User: Which surface of its target, an HTH arsR-type domain-containing protein from Micrococcales, does this nanobody cover?

Target: MLREAFESTRDLFVAFGDRHRQDIVLVLADGADLTVREVAERIGLSRPATSHHLRILREAGLLGERREGRRTYYHPTFGAAFDLLTGLLRAVEETQGRPE

Starting nanobody: EVQLLESGGGLVQAGDSLRLSCAASGRTSSILVMGWFRQAPGKEREFVAAIGWISGSAYYADSVKGRFTISRDNAKNTVYLQMNSLKPEDTAIYYCAAAPGFGLRRIRDPDFYDYWGQGTQVTVSS

Co-folded model of the target and the binder:
Amino acid sequence: MLREAFESTRDLFVAFGDRHRQDIVLVLADGADLTVREVAERIGLSRPATSHHLRILREAGLLGERREGRRTYYHPTFGAAFDLLTGLLRAVEETQGRPE
Amino acid sequence: EVQLLESGGGLVQAGDSLRLSCAASGRTSSILVMGWFRQAPGKEREFVAAIGWISGSAYYADSVKGRFTISRDNAKNTVYLQMNSLKPEDTAIYYCAAAPGFGLRRIRDPDFYDYWGQGTQVTVSS
Repeated sequence: MLREAFESTRDLFVAFGDRHRQDIVLVLADGADLTVREVAERIGLSRPATSHHLRILREAGLLGERREGRRTYYHPTFGAAFDLLTGLLRAVEETQGRPE
Repeated sequence: EVQLLESGGGLVQAGDSLRLSCAASGRTSSILVMGWFRQAPGKEREFVAAIGWISGSAYYADSVKGRFTISRDNAKNTVYLQMNSLKPEDTAIYYCAAAPGFGLRRIRDPDFYDYWGQGTQVTVSS
């Protein structure tokens, strides 16, 4: 159903709807596993603001994390975003039909 | 409609491995996610793992992370659950499920899935 598809994608759109979070995803997409400090330095934000953004991205399924000692490293994950967007597009097609 | 058929269950000892299979047939092009759920006697059906049908991305319950691996064979329309380091607590009927939608949290909810197999018993003795 379209309502369910919108509900399922809400966190994804909230996560992508912020310029800082887009920049974070772009920085990480180069394949570098980065800490909060390294991300903060590259995007020009404080560590607390950066941590907040990273949490939102992780909860939306756009980042993975791994711990190494006391440090947490982040890397992008795009599979969930792909699955969510595919589900939304199919729901739109089924509900609205496609003009030809 | 989609038909799902599980196989590979059995009786094993704690610490053993077992591989479950779920073959999908029928209108499988409508599927966006396949998952595994389990139900122990007297308990609710609980999420084990899911795989994005197109992306191949895997999702796991915390209780099985690092021990179970979900995978897909594209040519056979089949999903596998490799279960390593089995514990008596893993004893349950395991069900394969499929849905035509996707939601990161919704894939963990049995009510999200439209199609279900009949289940296969896994018993882990200590």

Expert: Mainly the helical stretch from Gly79 to Arg90, numbering each chain sequentially rather than by an antibody scheme. The binder's CDR1 meets Thr86 and Arg90, CDR2 lies around Asp83, and CDR3 touches Asp83 and Leu84 while forming a salt bridge to Asp11. These structures and every binding effect, however plausible, are computed rather than measured.

User: What does L104F do to the strength of the complex?

Expert: Weakens it, as predicted against the starting design. Leu104 in CDR3 only grazes the target's Glu59, Ala60, Gly61, Ala80 and Leu84. A larger ring might fill that space, but this mutant has no reliable placement on the target, so contacts can't explain the loss. Leucine stays.

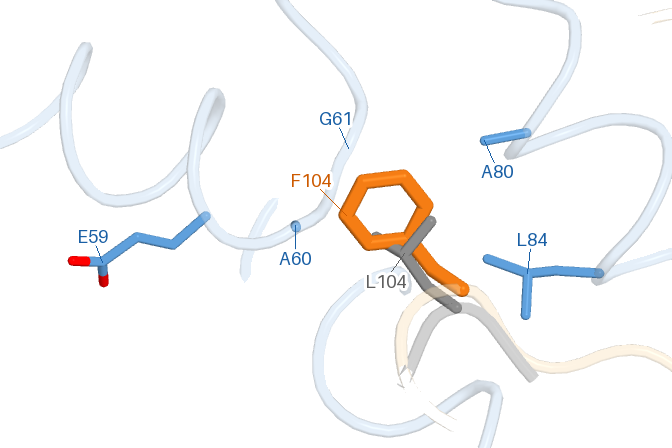
L104F near the target's Glu59, Ala60, Gly61, Ala80 and Leu84, with the old side chain gray, the new one orange and target residues blue. The close-ups each come from a single predicted structure, whose polar contacts are dashed; the description keeps to bonds found in a majority of the models.

User: Tell me whether G101L affects how the binder binds the target.

Expert: It seems to: predicted binding improves greatly. Gly101 in CDR3 has no lasting contact, whereas leucine rests against the target's Met1, Glu4, Ala5 and Gly87, probably burying surface that glycine leaves open. CDR2 adjusts too: Ile54 and Ser55 gain backbone hydrogen bonds to the target's Asp83, and Ile54 meets Thr86, though Ser57 eases away from Gly79. This becomes the best design so far.

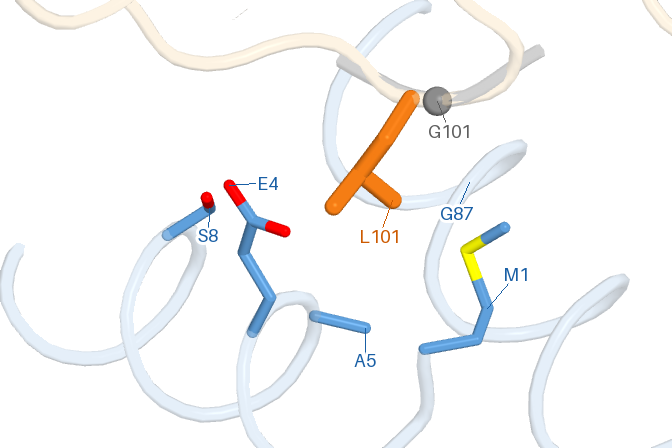
G101L with the target's Met1, Glu4, Ala5, Ser8 and Gly87.

User: What's the binding verdict on F102K?

Expert: Unfavorable: much weaker predicted binding. Phe102 in CDR3 lies against the target's Ala80, Asp83 and Leu84, and with lysine no convincing complex emerges. Although Asp83 offers an opposite charge, this largely nonpolar spot probably suits a flat ring better than a flexible, charged chain. Phenylalanine stays.

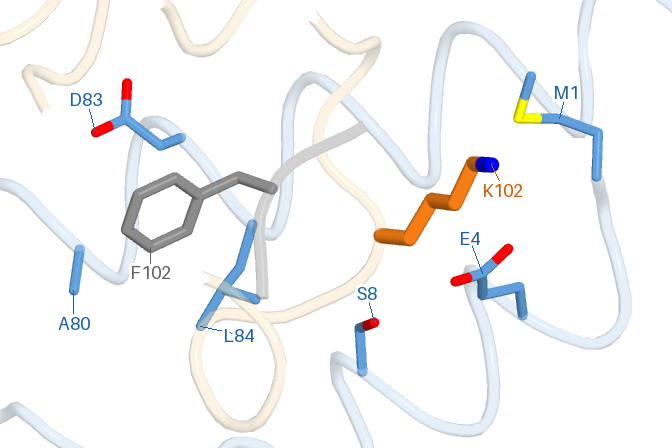
F102K laid onto the earlier design's pose, with the target's Met1, Glu4, Ser8, Ala80, Asp83 and Leu84.

User: What does S57M/F102G/G103S do to the complex?

Expert: Weakens it sharply in the prediction, so it is dropped. Ser57 in CDR2 only brushes the target's Gly79 and Ala80, and Gly103 in CDR3 brushes Ser8 and Leu84. The mutant's position is uncertain. Removing the Phe102 ring is a plausible cause, but the three changes can't be separated.

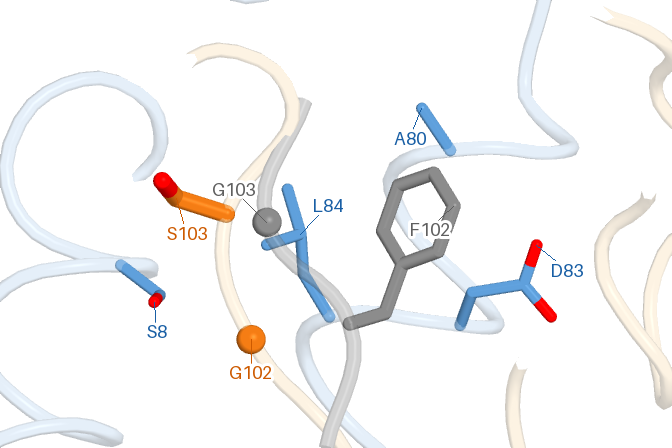
F102G and G103S laid onto the earlier design's pose, with the target's Ser8, Ala80, Asp83 and Leu84.

User: Tell me whether L32R/S55N/R105Y affects binding.

Expert: It seems to: modelled binding weakens greatly. Beforehand, Leu32 in CDR1 sits against the target's Thr86 and Arg90, Ser55 hydrogen-bonds to Asp83, and Arg105 in CDR3 pairs with Asp11 and bonds to Glu59's backbone. Afterward, no arrangement is dependable. Placing a positive charge near Arg90 or removing the salt bridge could each hurt, but neither is isolated. None of these changes is kept.

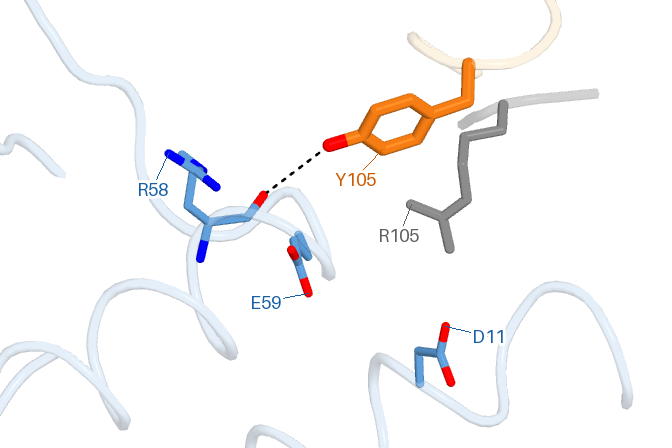
R105Y with the target's Asp11, Arg58 and Glu59.

User: What's the verdict on L32W?

Expert: Indifferent: no real change in predicted binding. Tryptophan keeps leucine's contacts with the target's Thr86 and Arg90, adds Gly87, and hydrogen-bonds to Thr86 and Asp83's backbone. The binder's Ser55 and Pro100 gain hydrogen bonds too, but Ser29 and Arg105 lose some, and Ile54 leaves the target's Thr86. Gains and losses may cancel. The G101L mutant remains the best design so far.

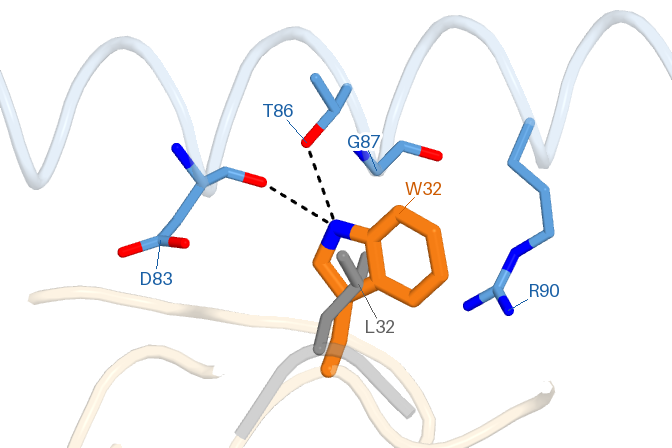
L32W with the target's Asp83, Thr86, Gly87 and Arg90.

User: What does S29L/P100S/F112D do to the strength of the complex?

Expert: Weakens it greatly, by prediction. Ser29 in CDR1 bonds through its backbone to the target's Arg90, while in CDR3 Pro100 touches Met1 and Phe112 touches Glu4. The mutant finds no clear binding position. Losing proline could loosen the loop, and aspartate could repel Glu4, though the blame can't be assigned. All three are discarded.

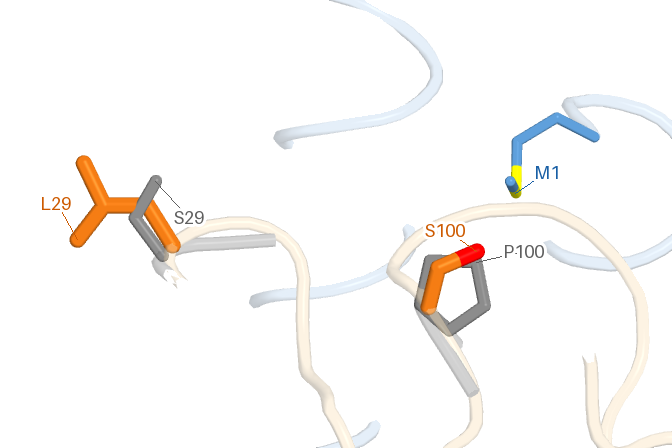
S29L and P100S laid onto the earlier design's pose, with the target's Met1.

User: Tell me whether I54V/F102Y/G103S affects how the binder binds.

Expert: It seems to: computed binding is far weaker. Ile54 touches the target's Thr86 and bonds through its backbone to Asp83, beside the patch Phe102 covers, while Gly103 makes little contact. Each change is chemically modest, yet together they leave no trustworthy fit, and this mutant can't show which matters. It is set aside.

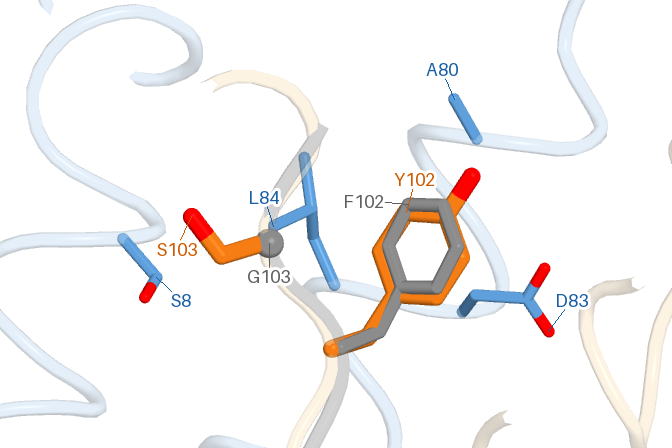
F102Y and G103S with the target's Ser8, Ala80, Asp83 and Leu84.

User: What's the binding verdict on S30H/L32W/L104F?

Expert: Favorable: stronger predicted binding. His30 keeps serine's backbone hydrogen bond to the target's Arg90. Trp32 again bonds to Thr86 and Asp83's backbone, and Phe104 settles onto Glu59, Ala60, Gly61 and Ala80, which leucine only skims. The binder's Ile54 moves from Thr86 to Phe82, while Arg106 and Phe112 lose contact with the target's Glu4.

Alone, L32W is neutral and L104F unfavorable, the latter in a design without Leu101. Context therefore seems to matter, and no single change earns the credit. All three carry forward in the best design so far.

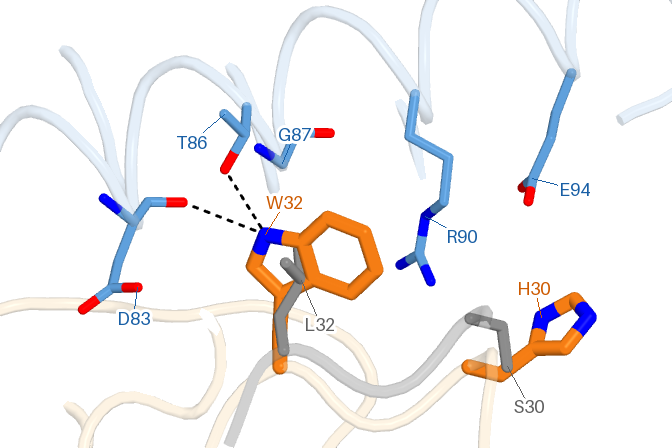
L32W and S30H with the target's Asp83, Thr86, Gly87, Arg90 and Glu94.

User: What does I54Q do to the complex?

Expert: Strengthens it, according to the prediction. Like isoleucine, glutamine at this CDR2 position leans on the target's Phe82 and bonds through its backbone to Asp83. The binder's Ser55 now reaches Phe82 as well. An unbranched side chain may let the loop settle closer, but the contacts explain little of the gain. This is now the best design so far.

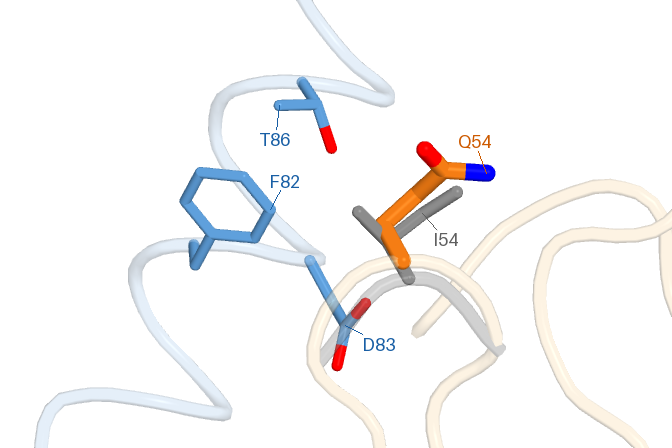
I54Q with the target's Phe82, Asp83 and Thr86.

User: Tell me whether F104N affects binding.

Expert: It seems to: predicted binding falls steeply. Asparagine trades the ring's coverage of the target's Glu59, Ala60, Gly61 and Ala80 for a hydrogen bond to Ala60's backbone. The binder's Ser29 and Arg105 regain hydrogen bonds, without making up the loss. In this design, broad nonpolar contact appears more valuable here than a small polar group, so Phe104 stays.

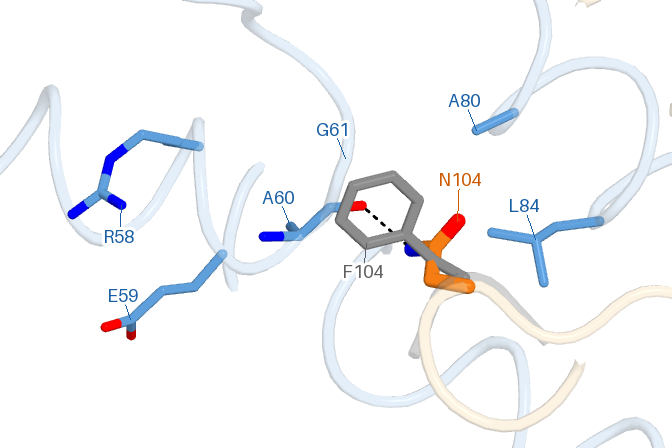
F104N with the target's Arg58, Glu59, Ala60, Gly61, Ala80 and Leu84.

User: What's the verdict on F102Y?

Expert: Unfavorable: much weaker modelled binding. Tyrosine touches the same target residues as phenylalanine, Ala80, Asp83 and Leu84, so the contacts don't account for it. Its hydroxyl may be crowded or buried without a partner. That would fit the result with lysine, and suggests F102Y contributes to the loss with I54V/F102Y/G103S. Phe102 is retained.

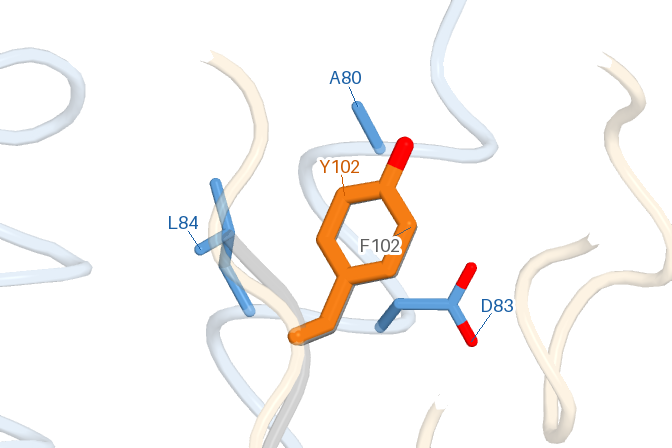
F102Y with the target's Ala80, Asp83 and Leu84.

User: What does G52A do to the strength of the complex?

Expert: Weakens it greatly in the model. Either residue at this CDR2 position scarcely touches the target's Asp83, but the neighbors suffer. Trp32 loses its hydrogen bonds to Asp83 and Thr86, and Gln54 loses its backbone bond to Asp83. The added methyl probably crowds them or reshapes the loop. Glycine stays.

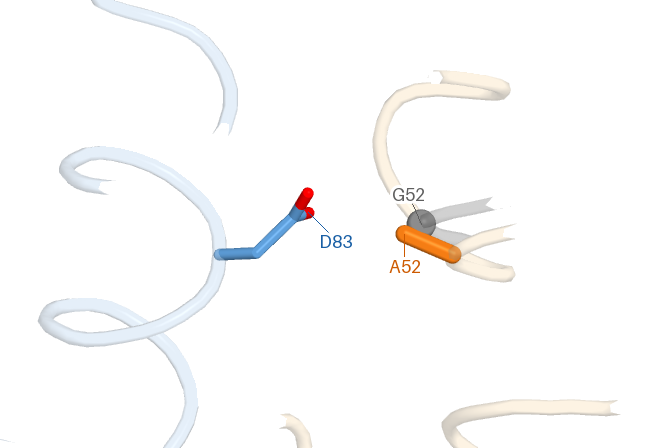
G52A with the target's Asp83.

User: Tell me whether W32E affects how the binder binds the target.

Expert: It seems to: predicted binding weakens markedly. Glutamate forms a salt bridge with the target's Arg90, but gives up tryptophan's hydrogen bonds and its coverage of Thr86, Gly87 and Arg90. The binder's Pro100 also loses its bond to Arg90, and Ser55 leaves Phe82. Since leucine is tolerated here earlier, nonpolar bulk seems to matter more than charge pairing. Trp32 stays.

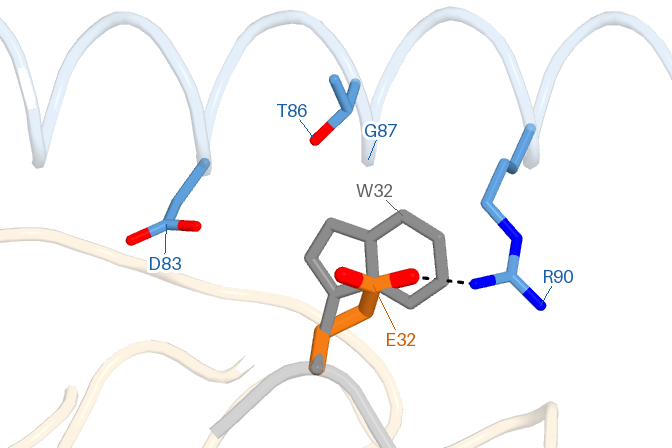
W32E with the target's Asp83, Thr86, Gly87 and Arg90.

User: What's the binding verdict on W53H?

Expert: Indifferent: no real change is predicted. Both rings at this CDR2 position make only glancing contact with the target's Asp83, so there is probably little to lose by shrinking the side chain. The best design so far keeps Trp53.

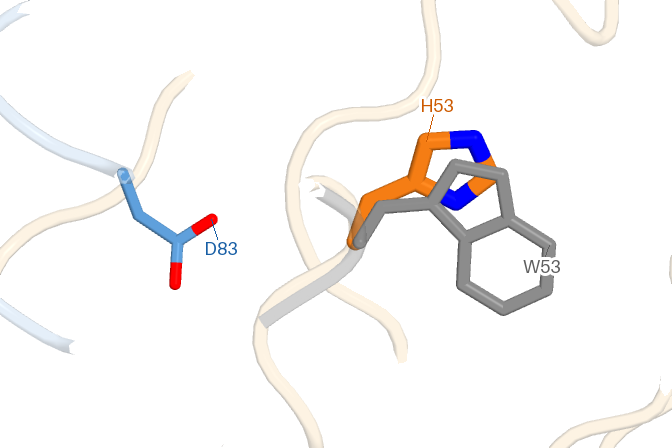
W53H with the target's Asp83.

User: What does S55F do to the complex?

Expert: Nothing notable, by prediction. Phenylalanine keeps serine's contacts with the target's Gly79 and Phe82 and its backbone bond to Asp83, but loses the hydroxyl's bond to Asp83. The binder's His30 gains contact with Arg90. Added nonpolar contact may offset the missing bond. Ser55 stays.

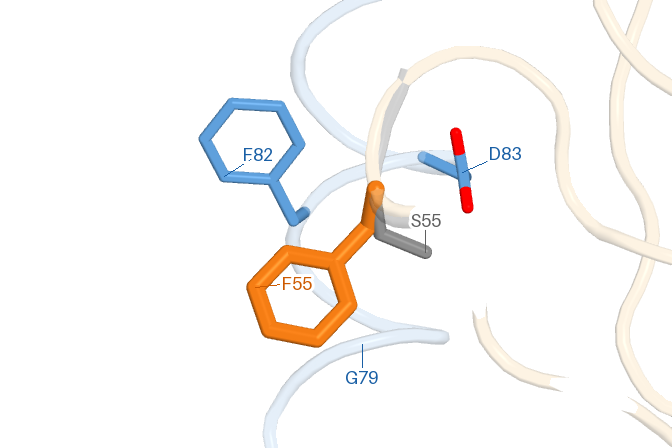
S55F with the target's Gly79, Phe82 and Asp83.

User: Which design is best overall, and what does this target want from a binder?

Expert: The best carries S30H/L32W/I54Q/G101L/L104F. It is predicted to bind far better than the start, with moderate confidence in the modelled interface.

Final nanobody: EVQLLESGGGLVQAGDSLRLSCAASGRTSHIWVMGWFRQAPGKEREFVAAIGWQSGSAYYADSVKGRFTISRDNAKNTVYLQMNSLKPEDTAIYYCAAAPLFGFRRIRDPDFYDYWGQGTQVTVSS

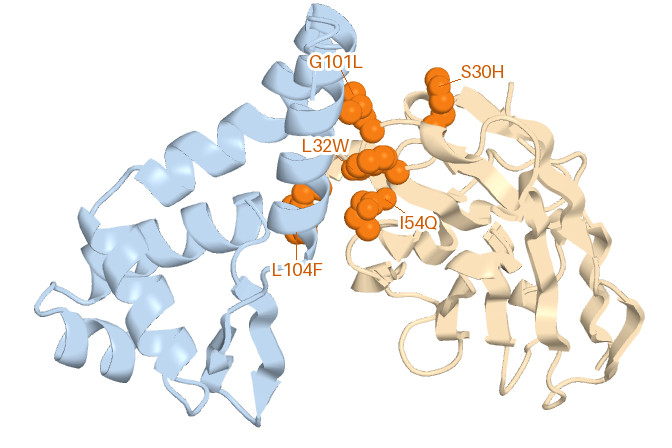
The whole final complex, with the target pale blue, the binder pale orange and side chains that differ from the start as orange spheres.

The predictions favor nonpolar side chains in CDR3: leucine at 101 against the target's Met1, Glu4, Ala5 and Gly87, phenylalanine at 102 on Ala80, Asp83 and Leu84, and, in the improved design, phenylalanine at 104 over Glu59 to Gly61. In CDR1, they favor a bulky, uncharged residue at 32, such as tryptophan, across the target's Thr86 and Arg90.

In CDR2, they favor glycine at 52, glutamine at 54 beside the target's Phe82, and backbone hydrogen bonds from 54 and 55 to Asp83. Positions 53 and 55 each tolerate the single substitution tried alone. The predictions argue against enlarging Gly52, adding a hydroxyl or charge at 102, or trading the rings at 32 and 104 for an isolated salt bridge or hydrogen bond.